The target was the translation initiation inhibitor YjgF from Acetobacter.

Target sequence: MKDKTLTRNARSAASRPHVVQTMGGFVLEGLYAPQFRGMELADQCRAAFEEAVPLLEAHDLTLRDVSRIVCHIADADEFPASFPVFRQFFSTTSPGMTMMWLKNAPSSVPKIMIDLIINVPQDEELEAGAGF

Starting antibody Fv, numbered sequentially along each chain (H: marks heavy-chain residues, L: marks light-chain residues, and target residues have no prefix): VH: EVQLVQSGAEVKKPGSSVKVSCKASGYPFTIFYISWVRQAPGQGLEWMGVIDPQDGNTNYAQKFQGRVTITADESTSTAYMELSSLRSEDTAVYYCARLDLIQIPALDYWGQGTLVTVSS VL: NFMLTQPHSVSESPGKTVTISCTRSSGSKGKLVVQWYQQRPGSAPTTVIYENTMRPSGVPDRFSGSIDSSSNSASLTISGLKTEDEADYYCQSTDFPNFVMVFGGGTKLTVL

This is the structural model for those sequences.
Amino acid sequence: MKDKTLTRNARSAASRPHVVQTMGGFVLEGLYAPQFRGMELADQCRAAFEEAVPLLEAHDLTLRDVSRIVCHIADADEFPASFPVFRQFFSTTSPGMTMMWLKNAPSSVPKIMIDLIINVPQDEELEAGAGF
Amino acid sequence: EVQLVQSGAEVKKPGSSVKVSCKASGYPFTIFYISWVRQAPGQGLEWMGVIDPQDGNTNYAQKFQGRVTITADESTSTAYMELSSLRSEDTAVYYCARLDLIQIPALDYWGQGTLVTVSS
Amino acid sequence: NFMLTQPHSVSESPGKTVTISCTRSSGSKGKLVVQWYQQRPGSAPTTVIYENTMRPSGVPDRFSGSIDSSSNSASLTISGLKTEDEADYYCQSTDFPNFVMVFGGGTKLTVL
Repeated sequence: MKDKTLTRNARSAASRPHVVQTMGGFVLEGLYAPQFRGMELADQCRAAFEEAVPLLEAHDLTLRDVSRIVCHIADADEFPASFPVFRQFFSTTSPGMTMMWLKNAPSSVPKIMIDLIINVPQDEELEAGAGF
Repeated sequence: EVQLVQSGAEVKKPGSSVKVSCKASGYPFTIFYISWVRQAPGQGLEWMGVIDPQDGNTNYAQKFQGRVTITADESTSTAYMELSSLRSEDTAVYYCARLDLIQIPALDYWGQGTLVTVSS
Repeated sequence: NFMLTQPHSVSESPGKTVTISCTRSSGSKGKLVVQWYQQRPGSAPTTVIYENTMRPSGVPDRFSGSIDSSSNSASLTISGLKTEDEADYYCQSTDFPNFVMVFGGGTKLTVL
């Protein structure tokens, strides 16, 4: 964790998205559209989820394992257009959603950044014998 | 088989408070938000507020700010709405409704409604 | 916050088509996303349209929704009107920066 300020997620355009192992599973942190400039928020959201797939697969995870979507939203006016994108990627599951609003975000940061929380059932975690 | 079952009708005096319960079943309680909506006799729907049961965070309509408190109890899968300083114009049917943000981003399941009558 | 304006009432004969408008107050920005609810007397509302045009499972295809970005408005269209369509209809949209859900004033549909 680099910084507790509001701007941590807004400044993470240089940070690569990555999976962090937690006590109860995993968190995929810092998803955003790699080429976000000039894109509407919904297109940025779609590109961020597309980036998530190979990152999760490297840990034997999929989007179906996601229990909560945390959205860091810089463009509140465009955000309602993202709901079809959430349905596209989570059509068979119902993860929870947390919305965090970034005030005064500069245009140099993505309109939306996403963290994915994955809770692994305790028995499955033990049976998987995770050797991380 | 998602269900939202509300507490029964209440008759209250002006200046008192009412607390309506909304018990959820058939789904993971903390994944979906719960909204509260009221409807005075012969009138339209009026949104009161919403809670995220995961962390208890709430947002209220400005009209009710300071008089409404929405809470959730994960251990009983129950949301509550408390309205204080009651007046006769608070006579209404009070609904809880589940807000799905992913599959059907709408108030997709509603409780049966609870009539609260504030006697003049 | 914004307001949603609907006509107070509409009426039409069985078998005909009716359209109910929902106009968002001027000065609002961003894409308009509207839900429609049907409420029969004595009952809780049910969703008939979400995300401007989508029907939940079980809603007949004679219910359709549309949006007109240039007029900042949404419409619910019911074709092949049946007497069971007589109800109150509400549009709804959400102001996400404040997470405030806004309902229109409602439209009473009479099927004569």

All structures and binding effects described here were predicted by computation, and none was measured in an experiment.

## Candidate 1: L:F96L

L:F96, in CDR-L3, rested against a hydrophobic patch formed by the target's F79, P80, F83, M99 and W101. Replacing it with leucine was predicted to diminish binding sharply. The candidate could not be placed reliably on the target, so its contacts were unknown. Leucine is also hydrophobic, but it probably could not cover the patch as the broad aromatic ring had.

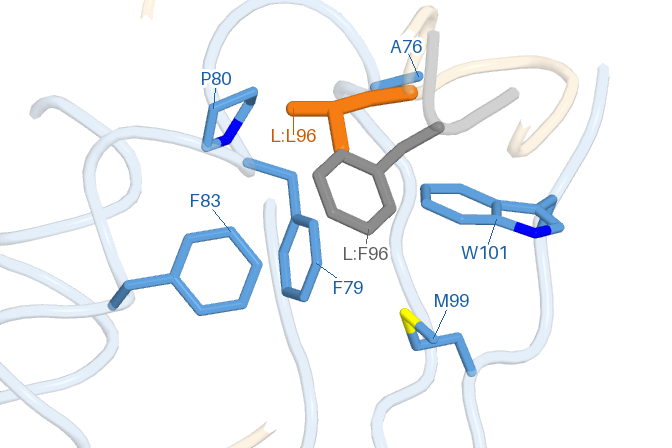
L:F96L overlaid on the earlier pose, with the old side chain gray, the new one orange, and target residues including F79, F83 and W101 blue. These views use one predicted model apiece and draw its polar contacts as dashes; some don't hold up in repeat predictions, and the text doesn't count them.

## Candidate 2: H:F32Y, L:Y50F and L:F96S

H:F32 in CDR-H1 only grazed S94, the framework residue L:Y50 only grazed R87, and L:F96 covered the hydrophobic patch. Together, these edits underperformed the start by a wide margin in silico. Again, no reliable binding pose emerged. Trading the ring at L:96 for a small, polar serine was the likeliest cause, given the leucine result, although the other edits may have contributed.

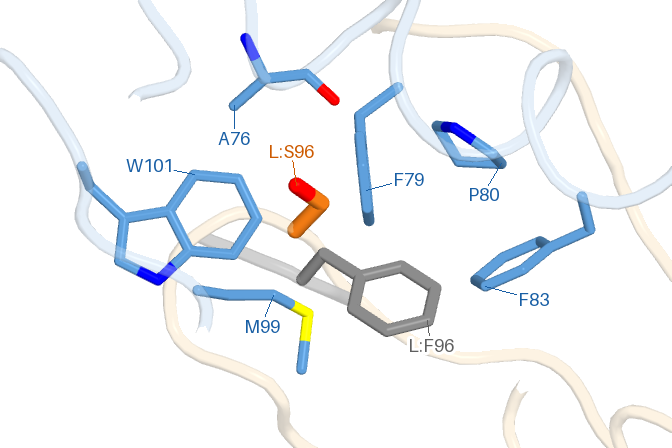
L:F96S overlaid on the earlier pose, beside target F79, P80, F83, M99 and W101.

## Candidate 3: H:Q54Y

In CDR-H2, H:Q54 lay against R68 and hydrogen-bonded to it. Tyrosine brought a predicted gain and was carried forward. It gave up the hydrogen bond but stayed against R68, perhaps because an aromatic face suits arginine's flat, charged group. Elsewhere, L:P97 gained packing and a backbone hydrogen bond with W101, while L:F96 lost contact with M99.

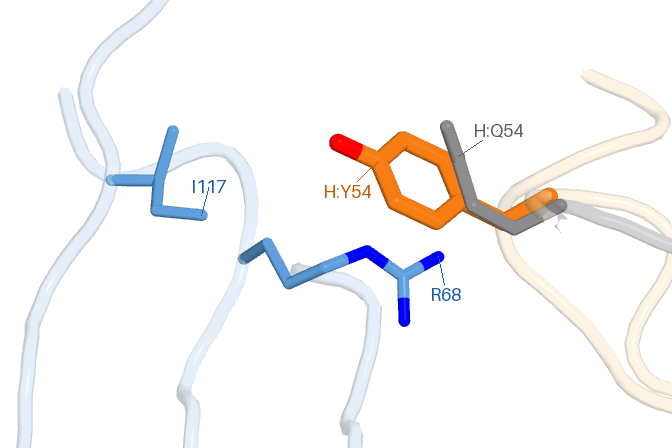
H:Q54Y with target R68 and I117.

## Candidate 4: L:P97R

L:P97 in CDR-L3 touched A76 and W101 and made a backbone hydrogen bond to the latter. Arginine outperformed it in silico, giving a new best design so far. L:R97 kept the A76 contact and exchanged those with W101 for a salt bridge to D77, while L:F96 regained M99. Either the charge pairing or a resettling of the loop could have helped.

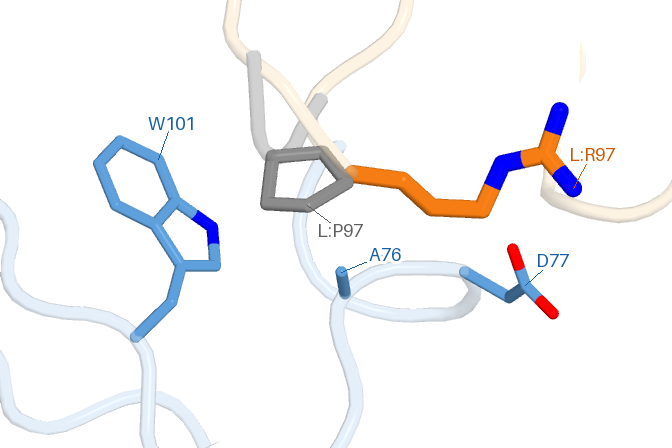
L:P97R with target A76, D77 and W101.

## Candidate 5: H:Y27G and H:T30Y

Both edits fell in CDR-H1, where H:Y27 had no lasting target contact and H:T30 hydrogen-bonded to R68 through its backbone. The pair produced a predicted loss and was dropped. H:Y30 preserved the backbone bond, but the salt bridge between H:D52 and R68 disappeared. Glycine may have loosened the loop, or the added tyrosine may have disturbed the arrangement around R68.

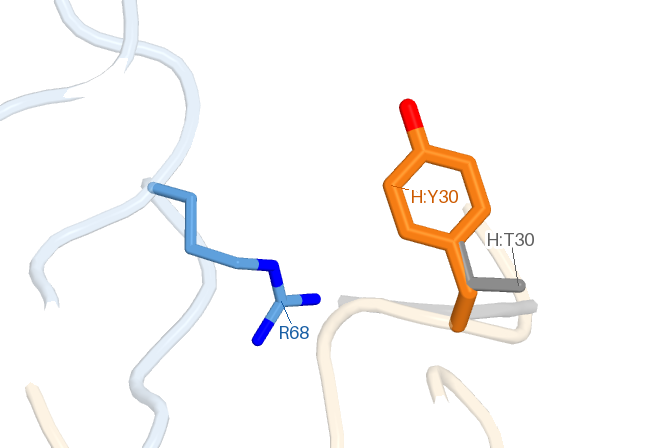
H:T30Y beside target R68.

## Candidate 6: H:P28I

H:P28, also in CDR-H1, made no persistent contact with the target. Isoleucine left predicted binding about the same and was not kept. It found no steady partner either, suggesting that this side chain mattered little to the interface.

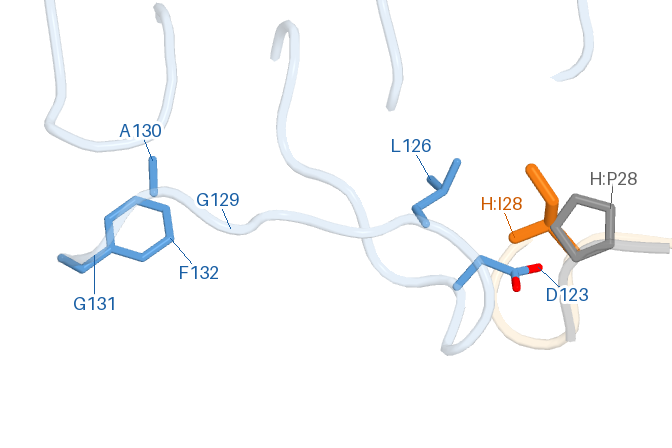
H:P28I with the target's C-terminal residues, including D123, L126 and F132.

## Candidate 7: H:P28V and H:Q103D

While H:P28 had no steady partner, H:Q103 in CDR-H3 touched S91 and hydrogen-bonded to the backbones of F90 and T93. The candidate roughly matched the best design so far in silico, and neither edit was retained. H:D103 still touched S91 and made a backbone hydrogen bond to R87, while H:I31 lost contact with S94. The new bond may have partly offset those given up.

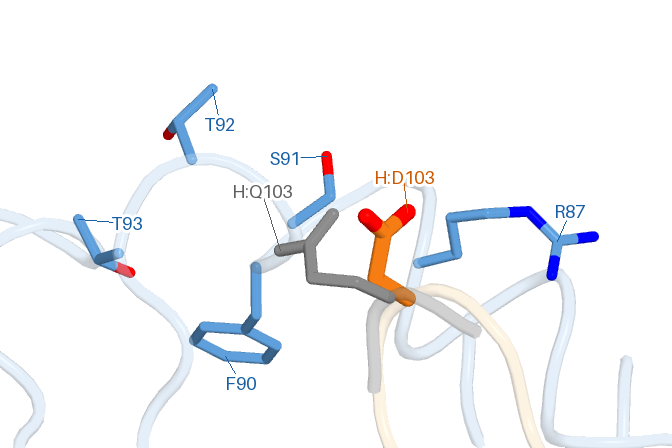
H:Q103D with target R87, F90, S91 and T93.

## Candidate 8: H:Y54R

This edit put arginine in place of the CDR-H2 tyrosine lying against R68. The result was a large predicted loss, so tyrosine stayed. H:R54 still touched R68, bringing two positive charges close together, and their repulsion probably unsettled the interface. H:T30 lost its bond to R68, H:Q103 its packing with S91, and H:P105 its contact with F83. New contacts from H:I102 to R87 and M97 evidently did not compensate.

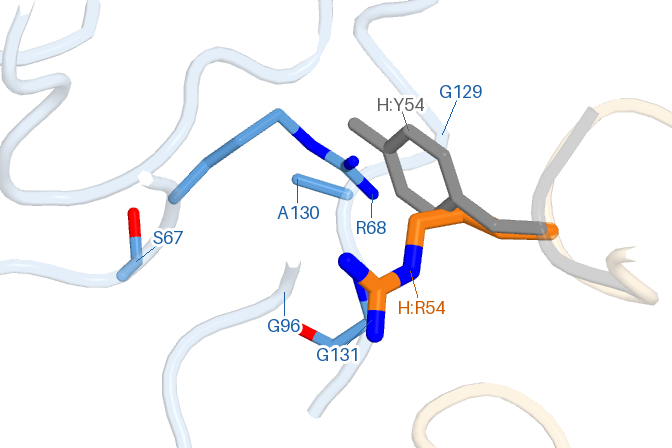
H:Y54R near target S67, R68 and G96, with the old binder overlaid on the new pose.

## Candidate 9: H:I31N and L:M54L

H:I31 in CDR-H1 lay along S94, P95 and G96, whereas L:M54 in CDR-L2 had no stable contact. The two edits were predicted to boost binding, and both were carried forward. H:N31 stayed against P95 and G96 and hydrogen-bonded to the backbone of S94, which H:F32 now also packed against. L:L54 only brushed R87. An amide plausibly suited the exposed backbone of this target loop, but neither edit was tested alone.

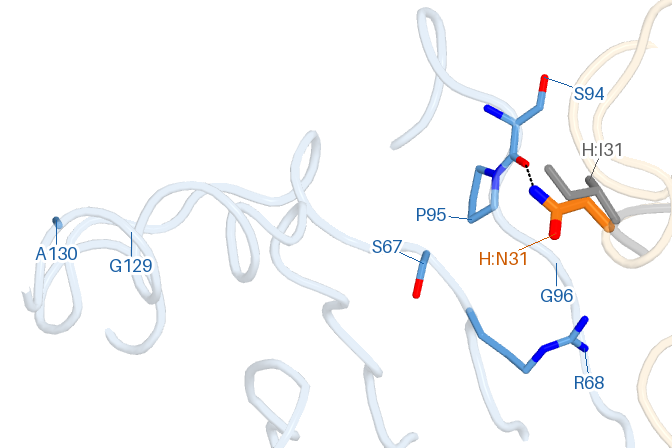
H:I31N with target R68, S94, P95 and G96.

## Candidate 10: H:N59M and L:K31N

H:N59 in CDR-H2 did not engage the target steadily. L:K31 in CDR-L1 touched E78 and shared a backbone-to-backbone hydrogen bond with D77. Editing both made no appreciable difference in silico, and the candidate was set aside. H:M59 remained unengaged, and L:N31 lost E78 but kept the D77 bond, which presumably did not need a lysine side chain.

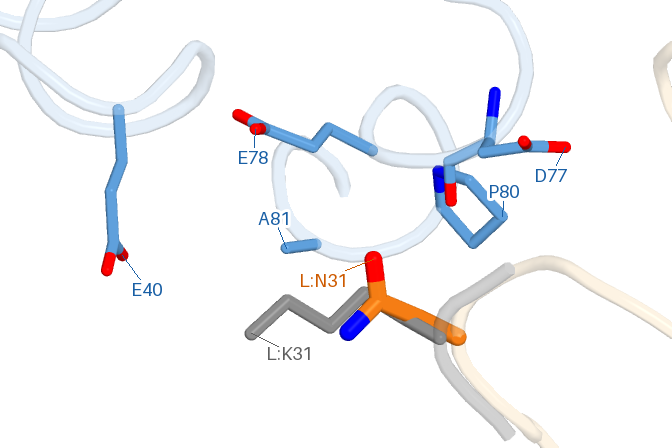
L:K31N with target D77, E78, P80 and A81.

## Candidate 11: H:D52N, L:F96Y and L:F99L

H:D52 in CDR-H2 formed a salt bridge with R68. In CDR-L3, L:F96 covered F79, P80, F83 and M99 and made a backbone hydrogen bond to W101, while L:F99 touched M99 and W101. This combination outperformed the best design so far in silico and replaced it.

H:N52 traded the salt bridge for a hydrogen bond to T98, and both light-chain positions kept their partners. H:Y33 moved its hydrogen bond from the backbone of M97 to that of M99, H:Q103 bonded to the S91 backbone, and L:K31 reached A81. The contacts of H:N31 with P95 and H:F32 with S94 were lost. Unlike leucine or serine, tyrosine preserved the ring at L:96, which probably explained why it was tolerated. The gain itself could not be assigned to any one edit.

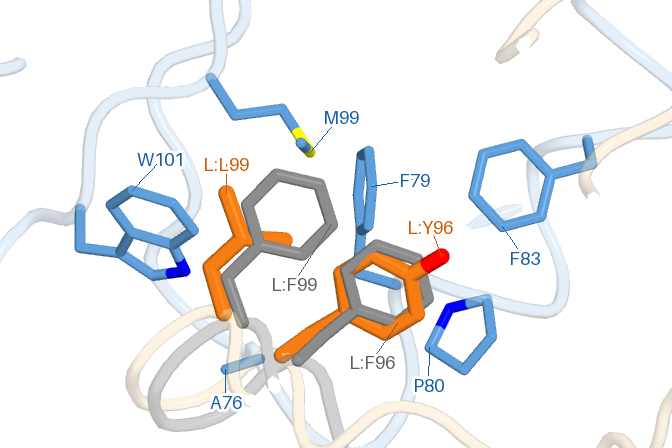
L:F96Y and L:F99L with target F79, P80, F83, M99 and W101.

## Candidate 12: L:E51K

L:E51 in CDR-L2 formed a salt bridge with R87, on a target helix. Reversing its charge was predicted to diminish binding, so glutamate remained. L:K51 settled against P84, and L:K31 lost its hold on D77 and A81, although H:I102 gained S94, P95 and M97. A positive charge near R87 was probably unfavorable, and the loosening of CDR-L1 may have added to the cost.

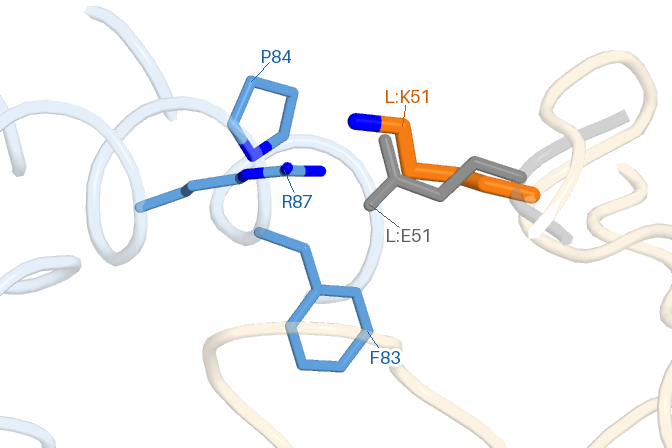
L:E51K with target F83, P84 and R87.

## Candidate 13: H:P105R, L:K29V and L:G30T

H:P105 in CDR-H3 sat against F83, while L:K29 and L:G30 in CDR-L1 each skimmed D77. The candidate underperformed in silico and was discarded. H:R105 still reached F83, which gained L:V33 as a partner but lost H:L101. Neither edited light-chain residue held a steady contact, and L:K31 again lost D77 and A81. Replacing the flexible glycine may have reshaped CDR-L1, or arginine may have fitted poorly beside the hydrophobic patch.

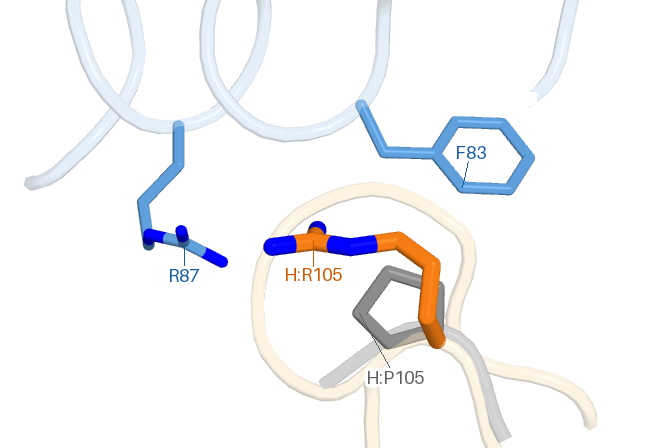
H:P105R with target F83 and R87.

## Candidate 14: L:E51M

Here the glutamate paired with R87 was changed to an uncharged methionine. Predicted binding held about level, and the edit was not adopted. L:M51 nestled against F83 and P84, L:Y50 hydrogen-bonded to R87, and H:I102 gained P95 and M97. The salt bridge therefore seemed replaceable, suggesting that lysine's penalty came from more than breaking it.

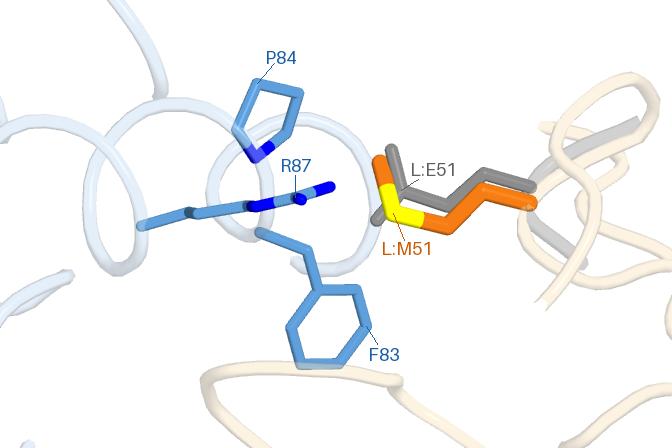
L:E51M with target F83, P84 and R87.

## Candidate 15: L:R97S and L:L99F

By this stage L:R97 touched only A76, without its earlier salt bridge, and L:L99 lay against M99 and W101. These CDR-L3 edits gave neither a clear predicted gain nor a loss, and were not kept. L:S97 barely reached A76, while L:F99 retained both partners. Unless the effects cancelled, arginine was no longer essential at L:97 and either hydrophobic residue served at L:99.

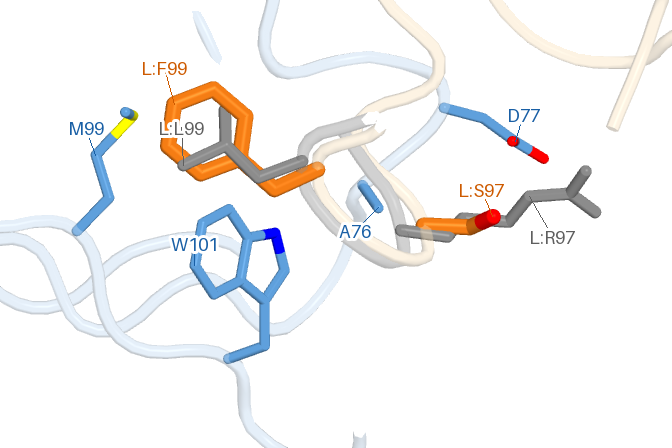
L:R97S and L:L99F with target A76, D77, M99 and W101.

## The overall best design

Candidate 11 was the best overall and far outperformed the start in silico. It carried H:I31N, H:D52N, H:Q54Y, L:M54L, L:F96Y, L:P97R and L:F99L.

Its sequence: VH: EVQLVQSGAEVKKPGSSVKVSCKASGYPFTNFYISWVRQAPGQGLEWMGVINPYDGNTNYAQKFQGRVTITADESTSTAYMELSSLRSEDTAVYYCARLDLIQIPALDYWGQGTLVTVSS VL: NFMLTQPHSVSESPGKTVTISCTRSSGSKGKLVVQWYQQRPGSAPTTVIYENTLRPSGVPDRFSGSIDSSSNSASLTISGLKTEDEADYYCQSTDYRNLVMVFGGGTKLTVL

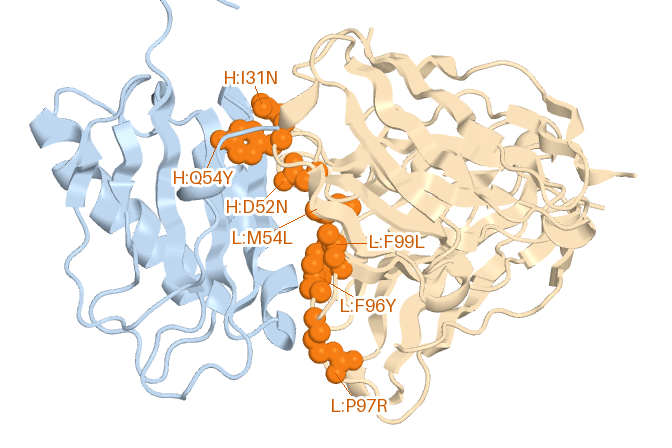
The whole final complex, with the target pale blue, the binder pale orange, and side chains that differ from the start as orange spheres.

## What the predictions favored

The predictions favored an aromatic ring at L:96, either phenylalanine or tyrosine, over the target's F79, P80, F83 and M99. Hydrophobic side chains at L:99, L:33, H:101 and H:105 completed that packing. Beside R68, tyrosine at H:54 did better than glutamine. Arginine did better than proline at L:97, although its charge did not appear essential later.

Along the target stretch from S91 to M99, the best design used hydrogen-bonding side chains: amides at H:31, H:52 and H:103, and tyrosine at H:33. Their individual contributions were not isolated.

The predictions argued against leucine or serine at L:96, and against positive charge at H:54 or L:51, near R68 and R87. Glutamate and methionine both suited L:51. More tentatively, they favored leaving the backbone bond between L:31 and D77 undisturbed.